The target is SufU, a bacterial zinc-dependent sulfurtransferase: MSTAETDLYQELVVDHKRAPRNFGTLPAPTHHARGHNPQCGDDLSVELCVEQGCLKGIRFNGQGCAICIASASMMTEAVKGREVEFATQLQQRFRAVITGQLEPEEAQLGKLVSLAGVRRYPSRVKCALLGWHALMHALTDPADAPAVSTEPTESTPTNTP

The starting binder is a nanobody: QLQLVETGGGLVKPGGSLRLSCVVSGFTLSDYAMAWVRQAPGKELEWVSTIFRGGGATYYEDSVRGRFTISTDNAKNTLYLQMSSLKPEDTAVYYCARVYSDEDGLEFVYVPWGQGTQVTVSS

Structure prediction before any mutation:
């Protein structure tokens, strides 16, 4: 690890990088997406089993930097068994903290607070968000969609007076 | 050709109910996350409710939770918003929209295509 970024590599982050939770695939996923960060080469897939509004199962697979893997691991642990609404709200709070828009103490992040230091390292923000990006795309994109693009297929300007 | 056609709006008294419909053509409704958004006079577009792809997972803005229900009928390719306990502050033009994650996956993007349907709640 770089000594210049020592505050990013808290014991919990190192643990989740070395022993990622919910790593692998699901036998019968209902949703899936892949995320790729072309600038650092991080590449993740996320598979979900969504039943009755809840994430009954979640797995992730792929390769990436320690921040990318630890963030995805903590994400799966935090949202597994929870409502999809909870997962979307948690993603929004996490993003707000690591982009500097919300204080970590106010965000109710649980273990994800160990990643709050990412806010001081702009190049690591996309690493920390890649698994969350794949999760959100799995929830919104059509089945069998190709590797994640942030481009909507039909983007229409909003009605702005 | 892709179309979203909203109907079911009208004038209703406070405490009343309406069911909005959005008939979709040009794509299969269940393949996408769908939402209702609204615009009150002089205000910005406001998100109301989302139903995520595959159905079953729903999400509501706090002021409508418990009063509004989003649902689909996949056989008719139609999205619904059942509104009850309507209040004057619910007065708006209501649009159905497709939901996407933005290009960086940071926020939801709502793509309303139809003309909307007017809901007016007044005594």
């Amino acid at each position: 690890m770089s000594t210049a970024e020592t505050d990013l590599y808290q014991e919990l982050v190192v643990d989740h990088k070395r022993a990622p939770r919910n790593f692998g695939t699901l036998p019968a996923p209902t949703h899936h997406a892949r995320g790729h960060n072309p600038q650092c080469g991080d590449d993740l897939s996320v598979e979900l089993c969504v039943e009755q509004g809840c994430l009954k199962g979640i797995r992730f697979n792929g390769q990436g930097c320690a921040i990318c893997i630890a963030s995805a691991s903590m994400m799966t642990e935090a949202v597994k068994g929870r409502e999809v609404e909870f997962a979307t709200q948690l993603q929004q709070r996490f993003r707000a903290v690591i982009t500097g828009q919300l204080e970590p103490e106010e965000a109710q992040l649980g273990k994800l607070v160990s990643l709050a230091g990412v806010r001081r390292y702009p190049s690591r923000v996309k690493c920390a968000l890649l698994g969350w990006h794949a999760l959100m795309h799995a929830l919104t994109d059509p089945a069998d969609a190709p590797a994640v693009s942030t481009e909507p297929t039909e983007s229409t300007p909003t009605n702005t007076p | 050709q892709l179309q979203l056609v909203e109907t079911g709006g009208g004038l209703v008294k406070p405490g009343g109910s309406l069911r909005l419909s959005c008939v979709v053509s040009g794509f299969t409704l269940s393949d996408y996350a769908m939402a209702w958004v609204r615009q009150a006079p002089g205000k910005e577009l406001e998100w109301v409710s989302t139903i995520f792809r595959g159905g079953g997972a729903t999400y509501y803005e706090d002021s409508v939770r418990g009063r509004f229900t989003i649902s689909t009928d996949n056989a008719k390719n139609t999205l619904y918003l059942q509104m009850s306990s309507l209040k004057p502050e619910d007065t708006a033009v209501y649009y159905c929209a497709r939901v996407y994650s933005d290009e960086d996956g940071l926020e939801f993007v709502y793509v309303p295509w139809g003309q909307g349907t007017q809901v007016t709640v007044s005594s």

Residues are numbered sequentially along each chain, not by an antibody scheme. Every structure and binding outcome here is a model's prediction, and none is measured.

The site is largely helical. From the binder's CDR2, F52 rests against target V84, T88 and L139, while R53 hydrogen-bonds to target H31, A138 and L139. From CDR3, F108 covers target M136 and T140, and L106 meets target R95. CDR1 touches target T140 and P142, and framework R65 forms a salt bridge with target E85. This nanobody is our first working design.

## Positions 52 and 106

What happens if a phenylalanine and a leucine trade places, as in F52L+L106F? The result is a large predicted loss. The model cannot place this design reliably, so we have no new contacts to read. Leucine may fill less of the space beside target V84 and L139 than the CDR2 ring does, but this pair cannot separate the two changes.

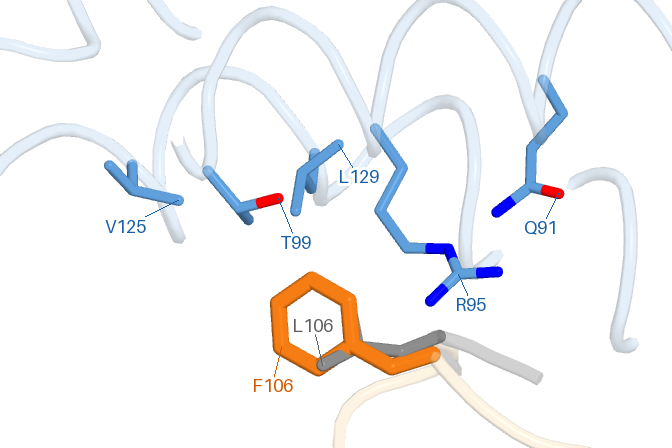
L106F beside target R95 and L129, with the old side chain gray, the new one orange and target residues blue. Each close-up shows one of several predicted models, with close polar atoms joined by dashes; the text counts only contacts that most of the models share.

## Position 110

How much does Y110N, in CDR3, matter? This design is far less likely to bind, by the model. The tyrosine has no consistent target contact and the variant has no dependable pose, so contacts do not explain the result. Perhaps the ring supports the shape of CDR3.

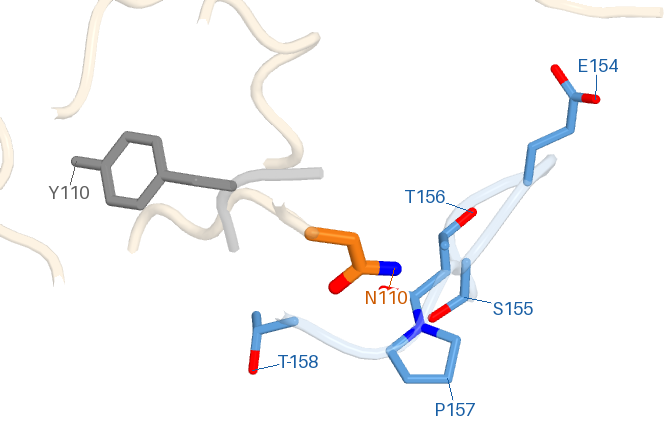
Y110N laid onto the working design's pose, near target E154 to T158.

## Position 108

Can CDR3 take one extra hydroxyl, through F108Y? The design is expected to be a weaker binder. Phenylalanine lies against target M136 and T140, whereas with tyrosine the binder's placement becomes uncertain. Burying a hydroxyl without a hydrogen-bond partner is costly, which may be the difficulty here.

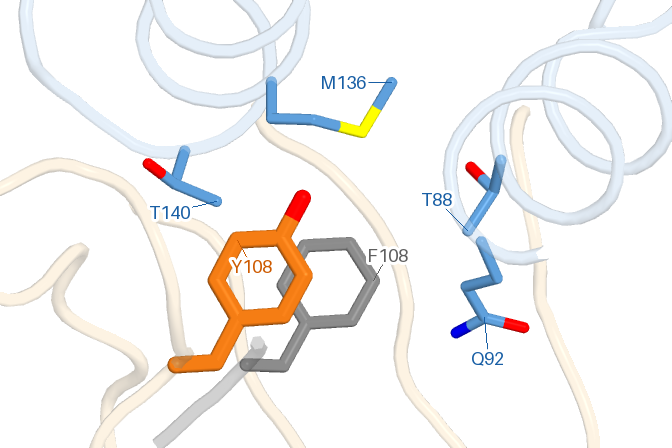
F108Y among target T88, Q92, M136 and T140.

## Positions 33 and 104

What about adding polarity in CDR1 and removing a charge in CDR3, with A33S+D104L? The predicted loss is large, and no convincing complex emerges. In the working design, A33 sits against target T140 and D104 forms a salt bridge with target K126. Leucine cannot keep that bridge, and serine adds a hydroxyl at a packing contact, so either could contribute.

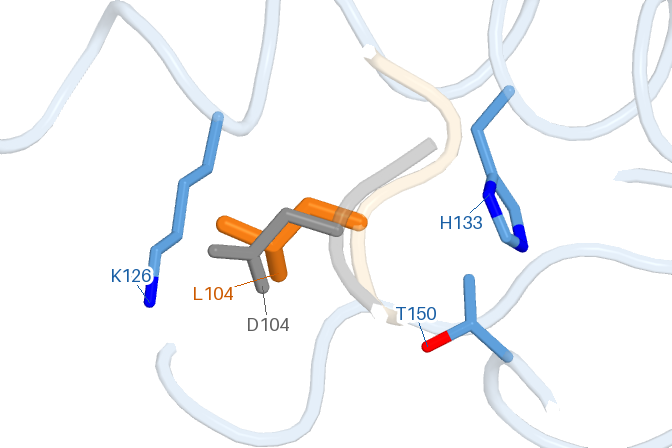
D104L near target K126, H133 and T150.

## Positions 56 and 106

How does L106F fare in different company, as G56A+L106F? It is a large predicted gain, and this becomes the working design.

In CDR2, G56 only grazes target Q52 and G53, but alanine reaches target V50 and makes a backbone hydrogen bond with target G53. In CDR3, F106 gives up leucine's backbone bond to target R95, still leans on that residue, and extends to target L129. The added nonpolar packing plausibly outweighs contacts lost elsewhere with target T88 and Q89. Neither change earns the credit alone, though F52L now looks the likelier cause of the first design's predicted loss.

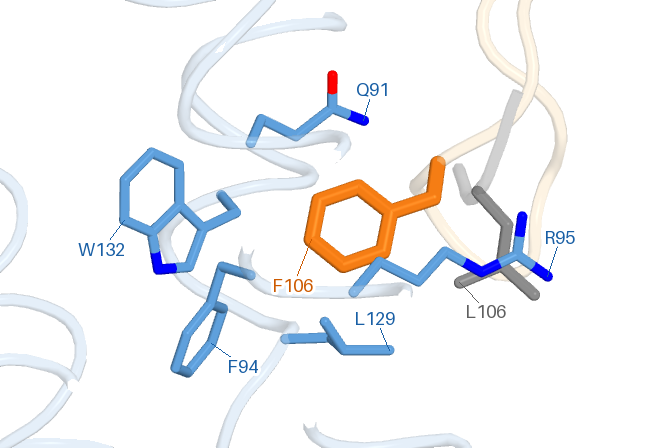
L106F among target Q91, F94, R95, L129 and W132.

## Positions 102 and 103

What if CDR3 sheds two negative charges, through D102G+E103N? The model makes this design more likely to bind, and we carry both changes forward.

D102 has a backbone hydrogen bond to target H133, while glycine only brushes target H133 and V148. E103 skims target H133, and asparagine adds light contacts along the target's C-terminal tail. The pose also shifts, bringing framework L45 and Y95 against target P161 and binder Y59 back to target Q89. A more flexible, less acidic loop may sit better beside this glutamate-bearing tail.

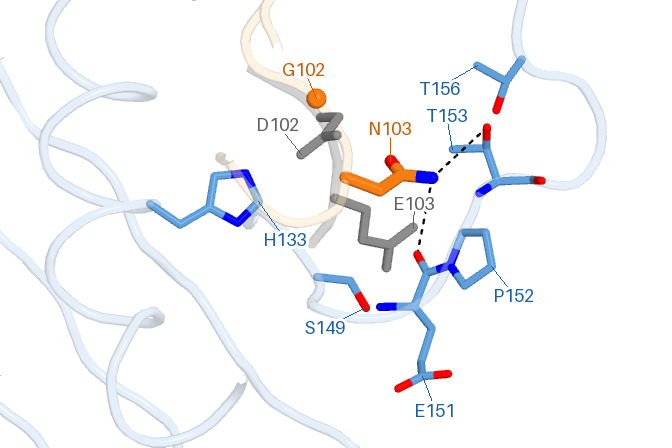
D102G+E103N with target H133 and tail residues including S149, E151 and T153.

## Positions 106 and 107

Where does trimming two CDR3 side chains, F106L+E107A, leave us? With a predicted loss. Leucine scarcely reaches target R95 and misses the ring's other partner, target L129. Alanine drops glutamate's faint contact with target R95, and binder Y110 and W113 lose their contacts with target N159. This fits a preference for a ring at 106, though E107A may share the responsibility.

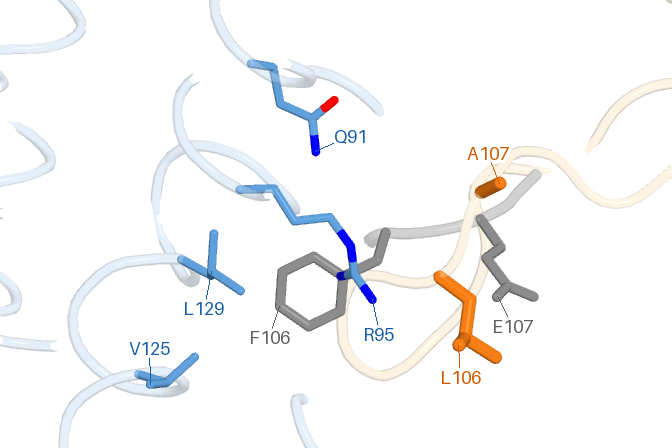
F106L+E107A near target Q91, R95, V125 and L129.

## Positions 57 and 100

What do you expect from A57I+Y100N, which enlarges one side chain and shrinks another? The model expects a much weaker binder and settles on no clear pose. A57 in CDR2 fits against target G53 and V84, where a branched side chain may be crowded. In CDR3, asparagine also removes the ring that lies on target D141.

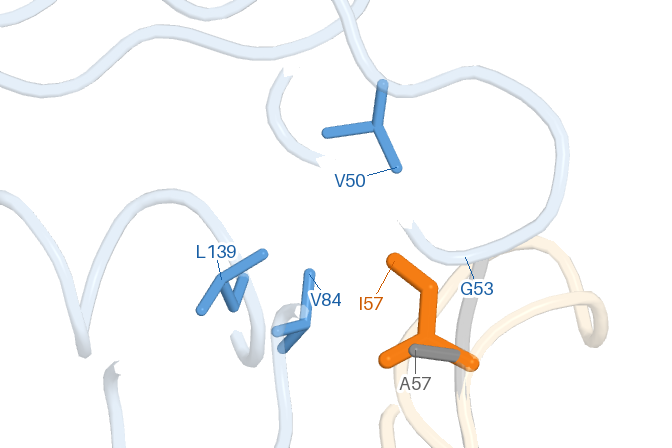
A57I among target V50, G53, V84 and L139.

## Positions 103 and 108

Do two conservative changes in CDR3, N103Q+F108Y, make a difference? They leave the design less likely to bind, by the model. Glutamine exchanges asparagine's spread of light contacts for a glancing one with target V148. Y108 keeps target T140 but loses target M136 and the backbone bond to target N159. Since F108Y alone also gives a predicted loss, the hydroxyl is a reasonable suspect.

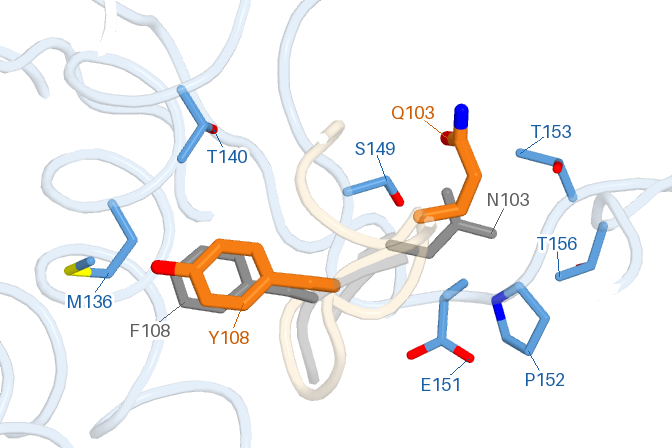
N103Q+F108Y with target M136, T140 and tail residues including S149 and E151.

## Positions 52 and 109

And how does F52H+V109I compare? It brings a large predicted loss, with no trustworthy pose. Histidine keeps a ring in CDR2, but a smaller, polar one, probably a poor match for phenylalanine's place against target V84, L139 and T140. V109 in CDR3 hardly meets target N159, so its change seems less important, though we cannot exclude it.

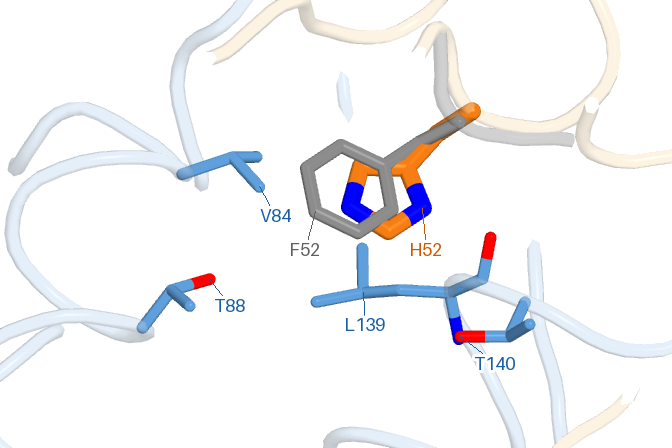
F52H beside target V84, T88, L139 and T140.

## Position 111

What does a new charge near the end of CDR3 do, in V111D? Predicted binding is essentially unchanged, and the working design keeps valine. Both side chains rest on target P157, which suggests a contact exposed enough for aspartate to keep its charge in water.

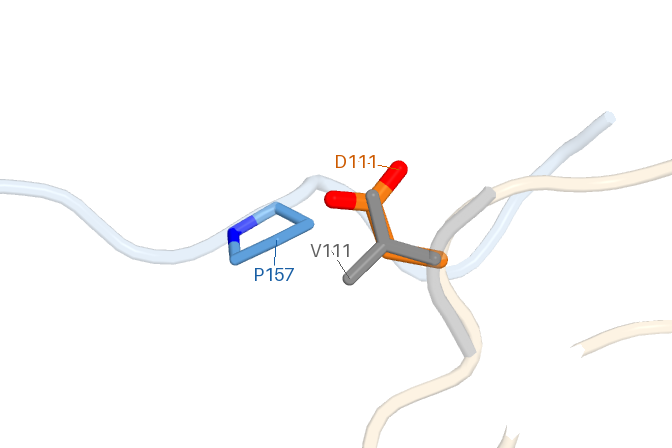
V111D next to target P157.

## Positions 52 and 106 revisited

How does the interface take F52V+F106Y? This design is expected to be a far weaker binder. Valine retains target L139 but loses V84 and T140, while binder R53 and Y59 lose their packing on target T140 and Q89, respectively. Tyrosine at 106 keeps target R95 and L129 and adds H133. The contacts therefore point toward the missing bulk at 52, without proving the tyrosine harmless.

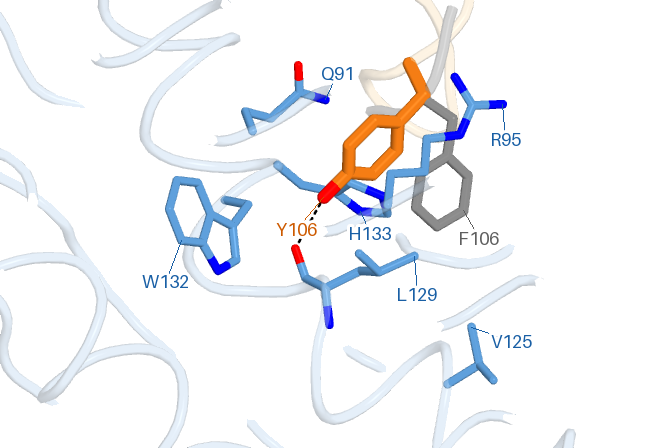
F106Y among target R95, L129, W132 and H133.

## Position 57

What follows from A57T on its own? A large predicted loss follows. Alanine's methyl group nestles against target G53 and V84, and with threonine the model finds no reliable arrangement. Threonine and the earlier isoleucine differ in polarity but both branch near the backbone, so lack of room is the likeliest shared explanation.

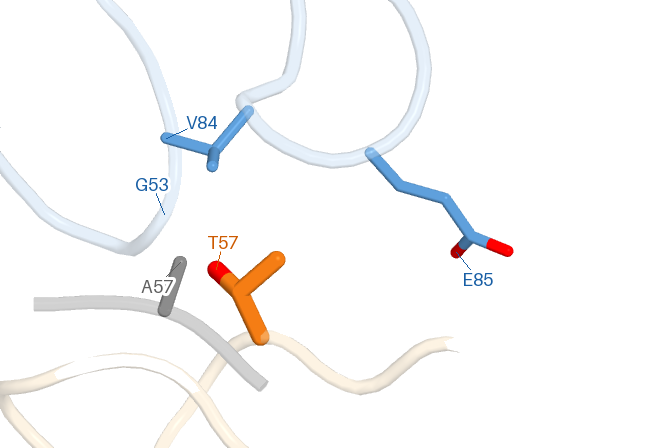
A57T beside target G53, V84 and E85.

## Positions 53 and 56

Would CDR2 suit two new rings, R53Y+A56H? By the model, this design is much less likely to bind, and its pose is unresolved. R53 lies along target H31, T140, P142 and A143 and hydrogen-bonds to the backbone of target A138 and D141, a network tyrosine is unlikely to reproduce. Histidine may also be too large for alanine's place against target V50.

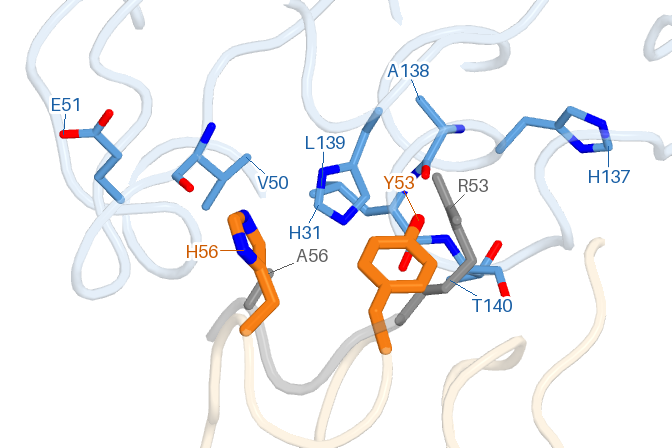
R53Y+A56H laid onto the working design's pose, near target H31, V50 and H137 to T140.

## Position 100

What happens when a CDR3 ring gives way to a positive charge, in Y100R? The design is expected to be a stronger binder, and the change is kept. Tyrosine simply rests against target D141, whereas arginine preserves that packing and adds a salt bridge, the probable source of the predicted gain. Binder N103 also settles against target S149.

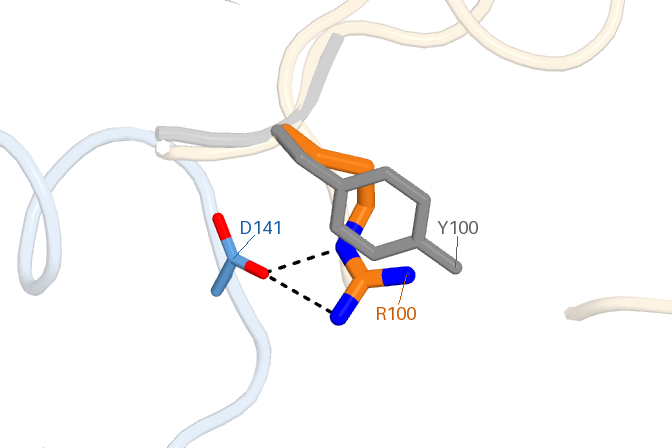
Y100R next to target D141.

## What the predictions favor

The best design overall carries G56A+Y100R+D102G+E103N+L106F. It has a confidently modelled interface and is expected to be a far stronger binder than the start.

Its sequence is: QLQLVETGGGLVKPGGSLRLSCVVSGFTLSDYAMAWVRQAPGKELEWVSTIFRGGAATYYEDSVRGRFTISTDNAKNTLYLQMSSLKPEDTAVYYCARVRSGNDGFEFVYVPWGQGTQVTVSS

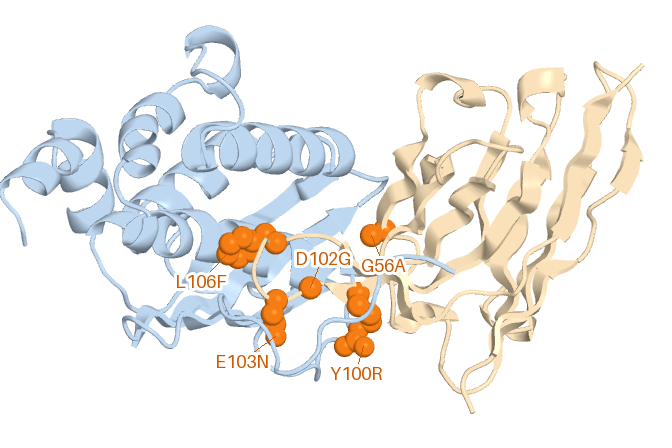
The final complex, with the target pale blue, the binder pale orange and side chains that differ from the start as orange spheres.

So what does SufU want from this binder? In CDR2, the predictions favor a large nonpolar ring at 52 against target V84 and L139, arginine at 53 to bond with the target's backbone, and alanines at 56 and 57, where space appears tight.

In CDR3, they favor a positive charge at 100 facing target D141, phenylalanine at 106 reaching target L129, and phenylalanine at 108 over target M136 and T140. Glycine and asparagine at 102 and 103 are preferred, as a pair, to two acids. Tyrosine is worth keeping at 110, which meets target N159 in the final complex, while 111 accepts valine or aspartate.

The clearest things to avoid, by the model, are branching at 57, a hydroxyl on the ring at 108 and loss of the ring at 110. Paired changes also argue against a smaller or more polar side chain at 52, and against placing rings at 53 and 56 together.